# A minibinder for a halobacterial HxlR-family regulator

The target is an HxlR-family transcriptional regulator from Halobacteria.

Target sequence: MAETPDSATETADSSSPGHDCLCPLGGVMDLLSRRYAMQLVCVVDAIGPARYGDIEATFEEVSSSTLSTRLEELVDAGILSREQYDEIPPRVEYELTETGEELGERLEPLLRWAEEIDETELATGQSKER

Starting binder sequence: PSRMYRIAAYLAENGLFDEYIRRLKELADNSDLSSEEKEAIKDFILNLKVYYLMYEKEERRKRQ

Modelled complex:
């Protein structure tokens, strides 16, 4: 029973260029790429503080389970905070955290700018037709 | 400004937003549309609601 480890020199450092990825890392960027995540941030920013029912009314074609999951993910990521108030019946509200407010301030103009770029390219005749 | 934001603002300023959304929902329920067309209308409605809310927030800020 010789289990001599092949502890050869493992000091292989990354000598090849191009290992870096330009994509942001971290759960927040993955979350924001999921369906409805950016819209939810914008909606809570606009209504805020927002009751679940107000959010649901905006997203009425989205299943309750999908909506609740996305909200919970945003809370877990520190973008939203969830508050429950002791009333009868209990009231639950969502609000942007300080980090979420910074994110919302950046998302709104980014989304508008992206739409304007598409409109401008169409207006200038930059068509991809054959 | 973006086309959808301008549409949402116009509808809000003229008290037409709710009626316009209702008409779009009726269009999406039309059985002659494909599933892809119905989904596109539903996506448009959601985005229009988002821009409407952004417009209303900005108008409230101006009044403060």
């Amino acid at each position: 029973m010789a289990e001599t480890p092949d502890s050869a020199t493992e000091t292989a450092d990354s000598s090849s260029p191009g290992h870096d990825c330009l994509c942001p890392l971290g759960g927040v960027m993955d979350l924001l790429s999921r369906r409805y995540a950016m819209q939810l941030v914008c909606v809570v920013d606009a209504i805020g503080p927002a009751r679940y029912g107000d959010i649901e009314a905006t997203f009425e074609e989205v299943s309750s389970s999908t909506l609740s999951t996305r909200l919970e993910e945003l809370v877990d990521a520190g973008i939203l905070s969830r508050e429950q108030y002791d009333e009868i019946p209990p009231r639950v509200e969502y609000e942007l955290t300080e980090t979420g407010e910074e994110l919302g301030e950046r998302l709104e103009p980014l989304l508008r700018w992206a739409e304007e770029i598409d409109e401008t390219e169409l207006a200038t005749g930059q068509s991809k037709e054959r | 400004p973006s086309r959808m934001y301008r549409i949402a603002a116009y509808l809000a300023e003229n008290g037409l937003f709710d009626e316009y959304i209702r008409r779009l929902k009726e269009l999406a329920d039309n059985s002659d549309l494909s599933s892809e067309e119905k989904e596109a209308i539903k996506d448009f409605i959601l985005n229009l609601k988002v821009y409407y809310l952004m417009y209303e927030k900005e108008e409230r800020r101006k009044r403060q």

All structures and binding effects here are model predictions, so experiments might show something different.

## Contacts near target E119, A46 and E60

Step 1 makes the binder substitutions R3L and R60K. The backbone of R3 hydrogen-bonds to target E119, and R60 bonds to the backbone of target A46. The pair is predicted to impair binding, so the starting design remains the baseline. The variant has no reliable placement on the target. Lysine may miss a bond that arginine can reach, but either substitution could be responsible.

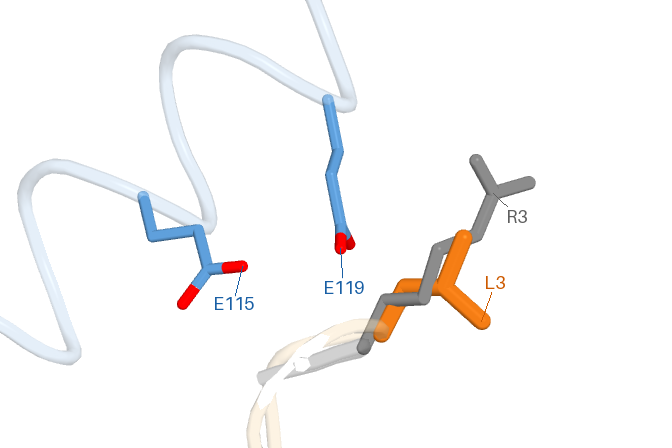
R3L near target E115 and E119, with the old side chain gray, the new one orange and target residues blue. These views use one predicted model apiece and draw its polar contacts as dashes; a bond that most other predictions lack is treated as absent in the text.

Step 2 combines Y5E, K49Q and K57L. Y5 rests against target R112. K49 contacts target T58, bonds to the A57 backbone and forms a salt bridge with E60, while K57 pairs with target D45 beside A46. The modelled interface deteriorates sharply, and the baseline stays. The new contacts are uncertain, but losing two positive charges that face acidic residues is a plausible cause.

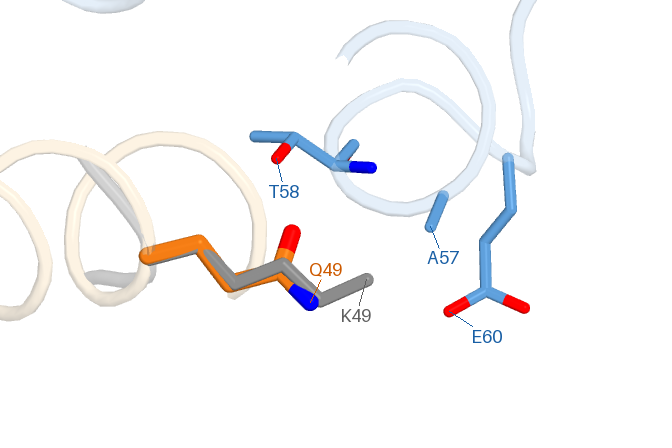
K49Q laid onto the baseline pose, with target A57, T58 and E60.

Step 3 tries D43A, M54V and K57N. D43 forms a salt bridge with target R35, M54 touches target E108, and K57 pairs with target D45. This set is predicted to impair binding and is dropped. No dependable pose emerges. Removing two charge pairs may matter, as may placing valine, a weaker helix former, in the binder's third helix.

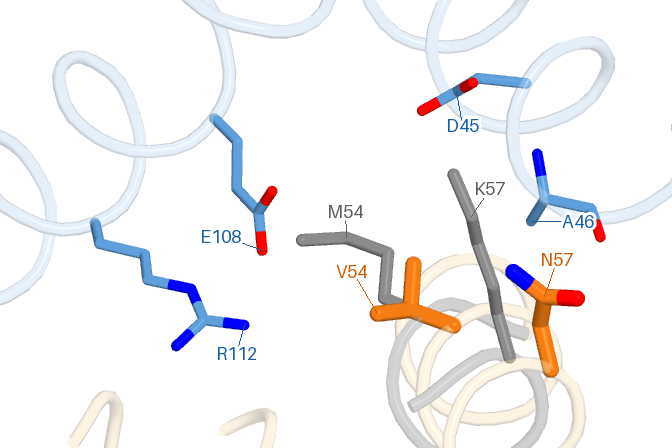
K57N and M54V with target D45, A46, E108 and R112.

Step 4 introduces P1R, K42Y and K49N. P1 only grazes target E116 and E119, whereas K42 and K49 pair with target E61 and E60, respectively. The modelled interface deteriorates, leaving the baseline unchanged. The binder's position is unresolved, though neither tyrosine nor asparagine can supply a positive charge to this acidic loop.

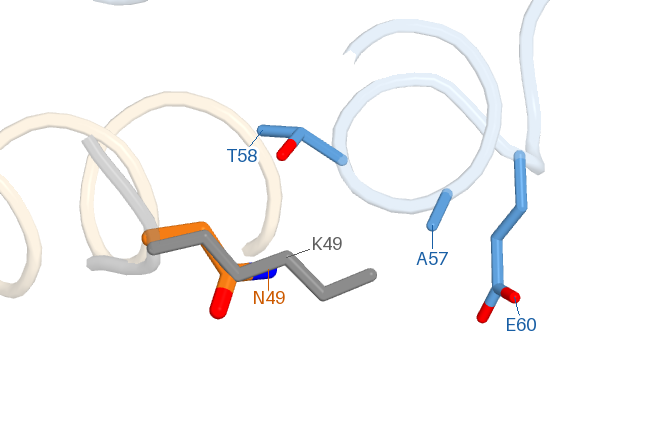
K49N beside target A57, T58 and E60.

## The patch around target E115 and the groups facing binder helix 3

Step 5 pairs R3P with F17H. R3 reaches target E119 through its backbone, and F17 has no lasting target contact. Together they are predicted to improve binding, and both enter the baseline. P3 lies against target E115 and E119. Binder S2 trades its packing against target E115 for R112, while binder Y51 gains contact with target R112 and a hydrogen bond to the L111 backbone. Proline may steady the start of the first helix, although its effect is not separated from that of F17H.

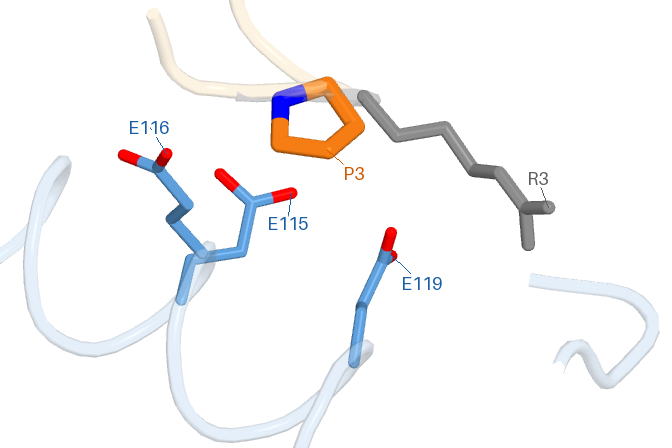
R3P with target E115, E116 and E119.

Step 6 makes I7V and Y51L. I7 has no regular target partner; Y51 touches target R112 and hydrogen-bonds to E115 and the L111 backbone. The modelled interface deteriorates greatly, and neither is kept. V7 stays off the interface and L51 only brushes target E115. Binder S2 and M54 lose contact with target R112 and C42, respectively, and M4 loses its backbone bond to target E115. Leucine probably fills this space less well than an aromatic ring.

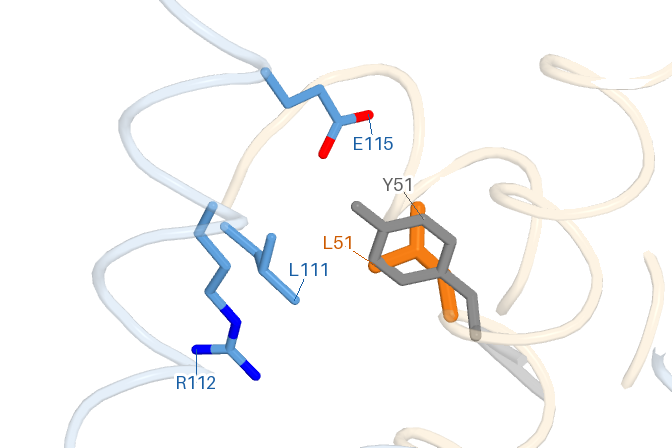
Y51L with target L111, R112 and E115.

Step 7 tests M4L, L46P and K49R. M4 contacts target E115, L46 nestles among target Y36, T58 and F59, and K49 engages target A57, T58 and E60. The combination is predicted to impair binding severely, so the baseline holds. L4 preserves methionine's contacts, but P46 retains only target F59 and R49 only target T58. Binder V50 gains contact with target F59, while K42 loses its salt bridge to target E61. Proline likely distorts the third helix, and keeping a positive charge at 49 does not preserve the E60 pairing here.

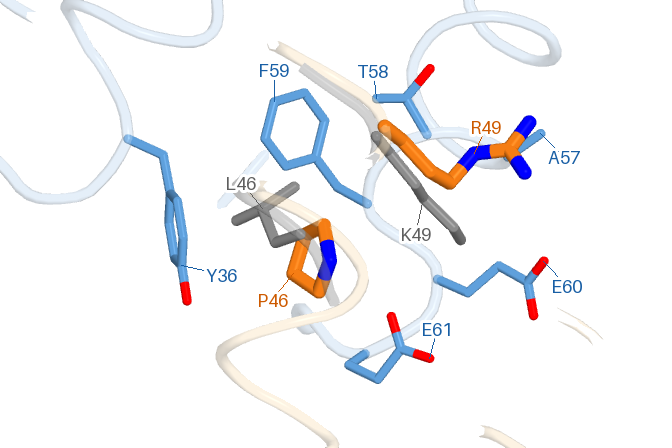
K49R and L46P with target Y36 and A57 through E61.

Step 8 brings in S2Q, M4Y and K57Y. S2 touches target R112, both S2 and the M4 backbone bond to target E115, and K57 bridges target D45 and E108 beside A46. The modelled interface deteriorates markedly, and the set is discarded. With no trustworthy pose, lost charge at 57 and crowding near the binder's N-terminus both remain possible explanations.

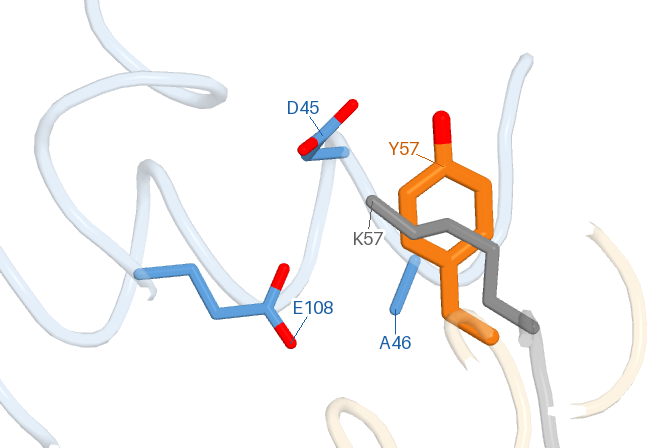
K57Y with target D45, A46 and E108.

Step 9 combines M4I, L46E and Y51L. M4 meets target E115, L46 covers target Y36, T58 and F59, and Y51 engages target L111, R112 and E115. These substitutions are predicted to impair binding heavily, and the baseline stands. The variant cannot be placed with confidence. Burying glutamate against aromatic rings is probably costly, and leucine again removes the ring at 51.

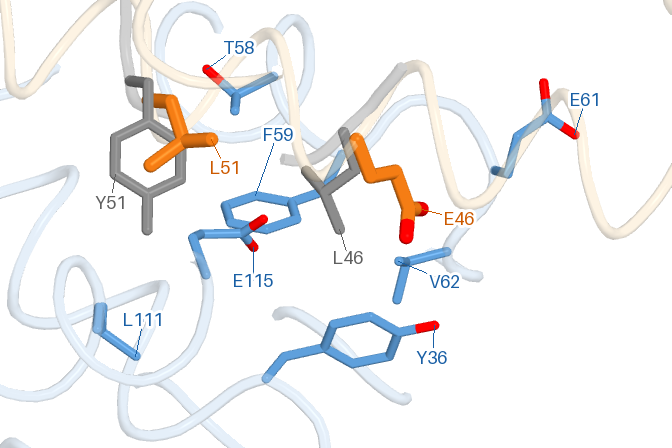
L46E and Y51L with target residues including Y36, T58, F59, L111 and E115.

Step 10 makes I7L, D18E and Y51F. Only Y51 has steady target contacts, touching R112 and hydrogen-bonding to L111 and E115. The modelled interface improves, and all three carry forward. F51 sits against target L111 and R112 without either hydrogen bond, while L7 and E18 make no lasting contact. Compared with the leucine variants, this suggests that the ring matters more than its hydroxyl, though the other two substitutions may contribute.

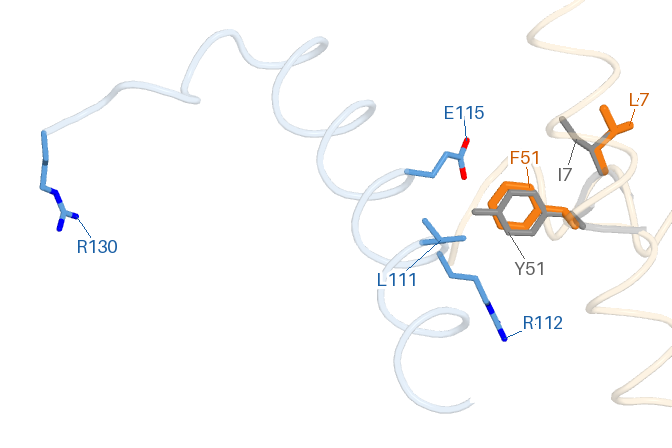
Y51F and I7L with target L111, R112, E115 and R130.

## The target's E60–E61 loop and D45

Step 11 tries K42R, L46Q and K57R. The lysines pair with target E61 and D45, respectively, and L46 lies against target Y36, T58 and F59. The trio is predicted to impair binding strongly and is set aside. No convincing pose results. Since both charges survive, polar glutamine at the aromatic patch is a reasonable suspect, but arginine's bulk could also interfere.

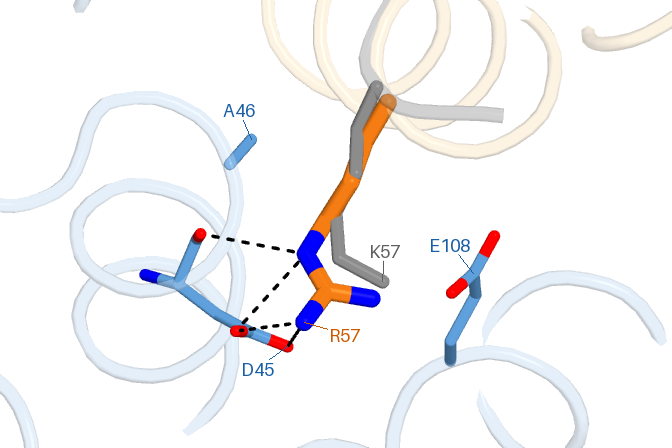
K57R with target D45, A46 and E108.

Step 12 introduces R6E, K42N and E59M. K42 touches target E61 and forms a salt bridge with it; binder R6 and E59 have no steady target partners. The modelled interface improves, making this the baseline. N42 still touches target E61 without the charge pair, and E6 and M59 stay off the interface. That salt bridge appears dispensable, but the contacts do not explain the gain.

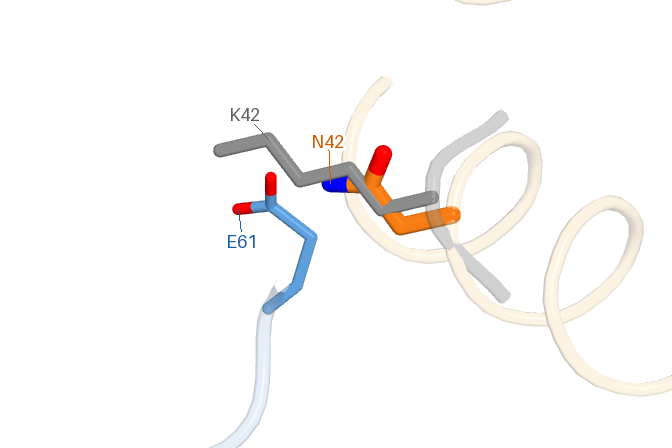
K42N beside target E61.

Step 13 tests Y5Q, N47T and K49N. Y5 leans on target R112, N47 hydrogen-bonds to target Q39, and K49 bonds to the target's A57 and T58 backbones while pairing with E60. The modelled interface deteriorates steeply, and the baseline is retained. Q5 adds hydrogen bonds to target E115 and the R112 backbone, and binder M54 gains contact with target R112. However, T47 merely skims target E115, and N49 scarcely reaches target A57 and T58. Binder S2 loses target R112, M4 its backbone bond to target E115, and D43 its bridge to target R35. The new bonds apparently cannot offset such widespread losses.

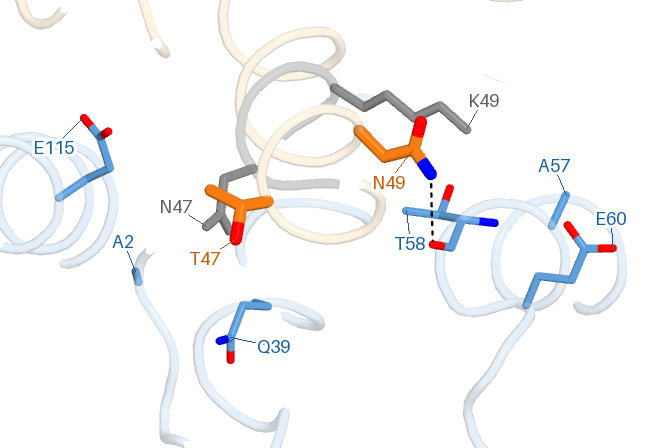
K49N and N47T with target residues including Q39, A57, T58, E60 and E115.

Step 14 makes E39D, K57I and R60W. Binder E39 pairs with target R35, K57 pairs with target D45, and R60 bonds to the backbone of target A46. The set is predicted to impair binding greatly and is not adopted. Its contacts are unresolved. Aspartate shortens one charged group's reach and the hydrophobic replacements remove two charges, so several polar links may suffer together.

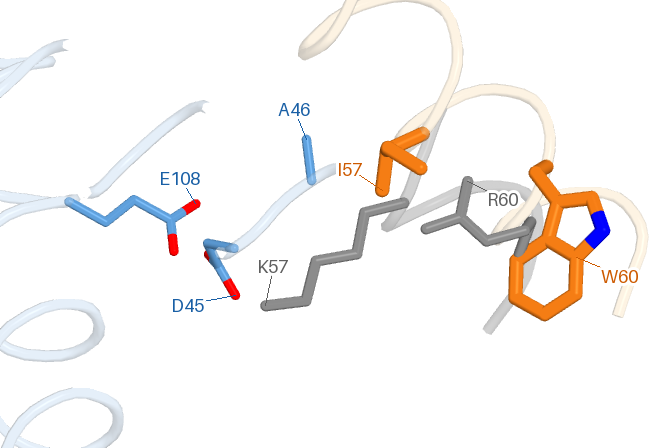
K57I and R60W with target D45, A46 and E108.

Step 15 combines K49N, F51H and K57H. The lysines pair with target E60 and D45, and F51 lies against target L111, R112 and E115. The modelled interface deteriorates substantially, so the baseline stays. No reliable arrangement is found. Asparagine and mostly neutral histidine probably cannot sustain the salt bridges, and histidine at 51 offers a smaller, more polar ring.

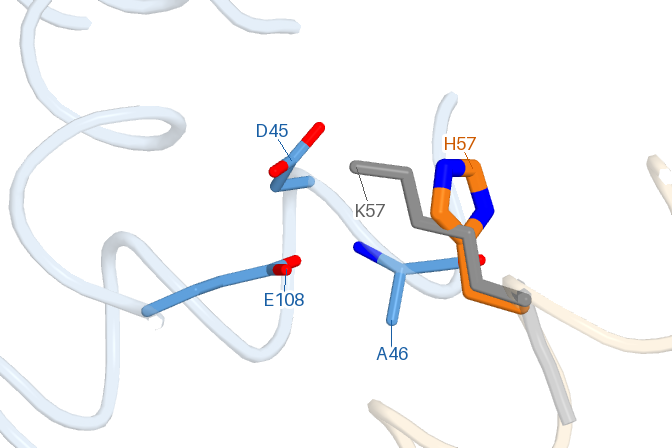
K57H laid onto the baseline pose, with target D45, A46 and E108.

## The binder scaffold around the interface

Step 16 makes R22Q, L33V and F44Y, at positions with no steady target contact. They are predicted to improve binding, and all join the baseline. The new residues make no lasting target contact either, so contacts do not explain the result; an effect on the binder's own fold is possible.

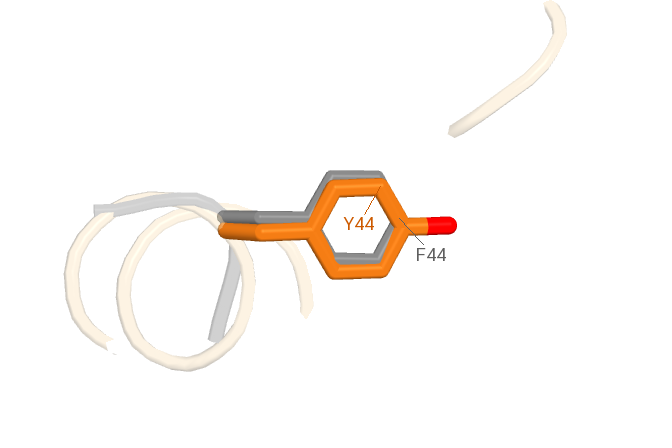
F44Y, with no target residue close enough to be drawn.

## What the target wants from a binder

The best design comes from step 16, and its confidently modelled interface is greatly improved over the start. It carries R3P, R6E, I7L, F17H, D18E, R22Q, L33V, K42N, F44Y, Y51F and E59M.

Final binder sequence: PSPMYELAAYLAENGLHEEYIQRLKELADNSDVSSEEKEAINDYILNLKVFYLMYEKEMRRKRQ

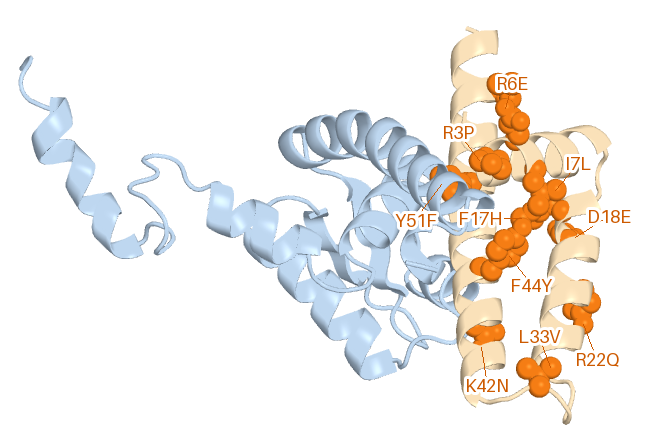
The whole final complex, with the target pale blue, the binder pale orange and side chains that differ from the start as orange spheres.

The predictions favor an interface carried mainly by the binder's third helix. Its hydrophobic residues place L46 against target Y36 and F59, L53 against target V43 and I47, M54 against target C42 and L111, and a phenyl ring at 51 against target L111 and R112. Around them, lysines at 49 and 57 meet target E60 and D45, acidic residues at 39 and 43 meet target R35, and N47 and R60 hydrogen-bond to target Q39 and the A46 backbone. At the N-terminus, the favored design has proline at 3, with S2 and the M4 backbone bonding to target E115.

Because substitutions always come in groups, single-position preferences are inferences. The predictions tolerate losing the charge at 42 and the hydroxyl at 51. They argue against proline or polar residues at 46, leucine or histidine at 51, and replacing either K49 or K57, even with arginine.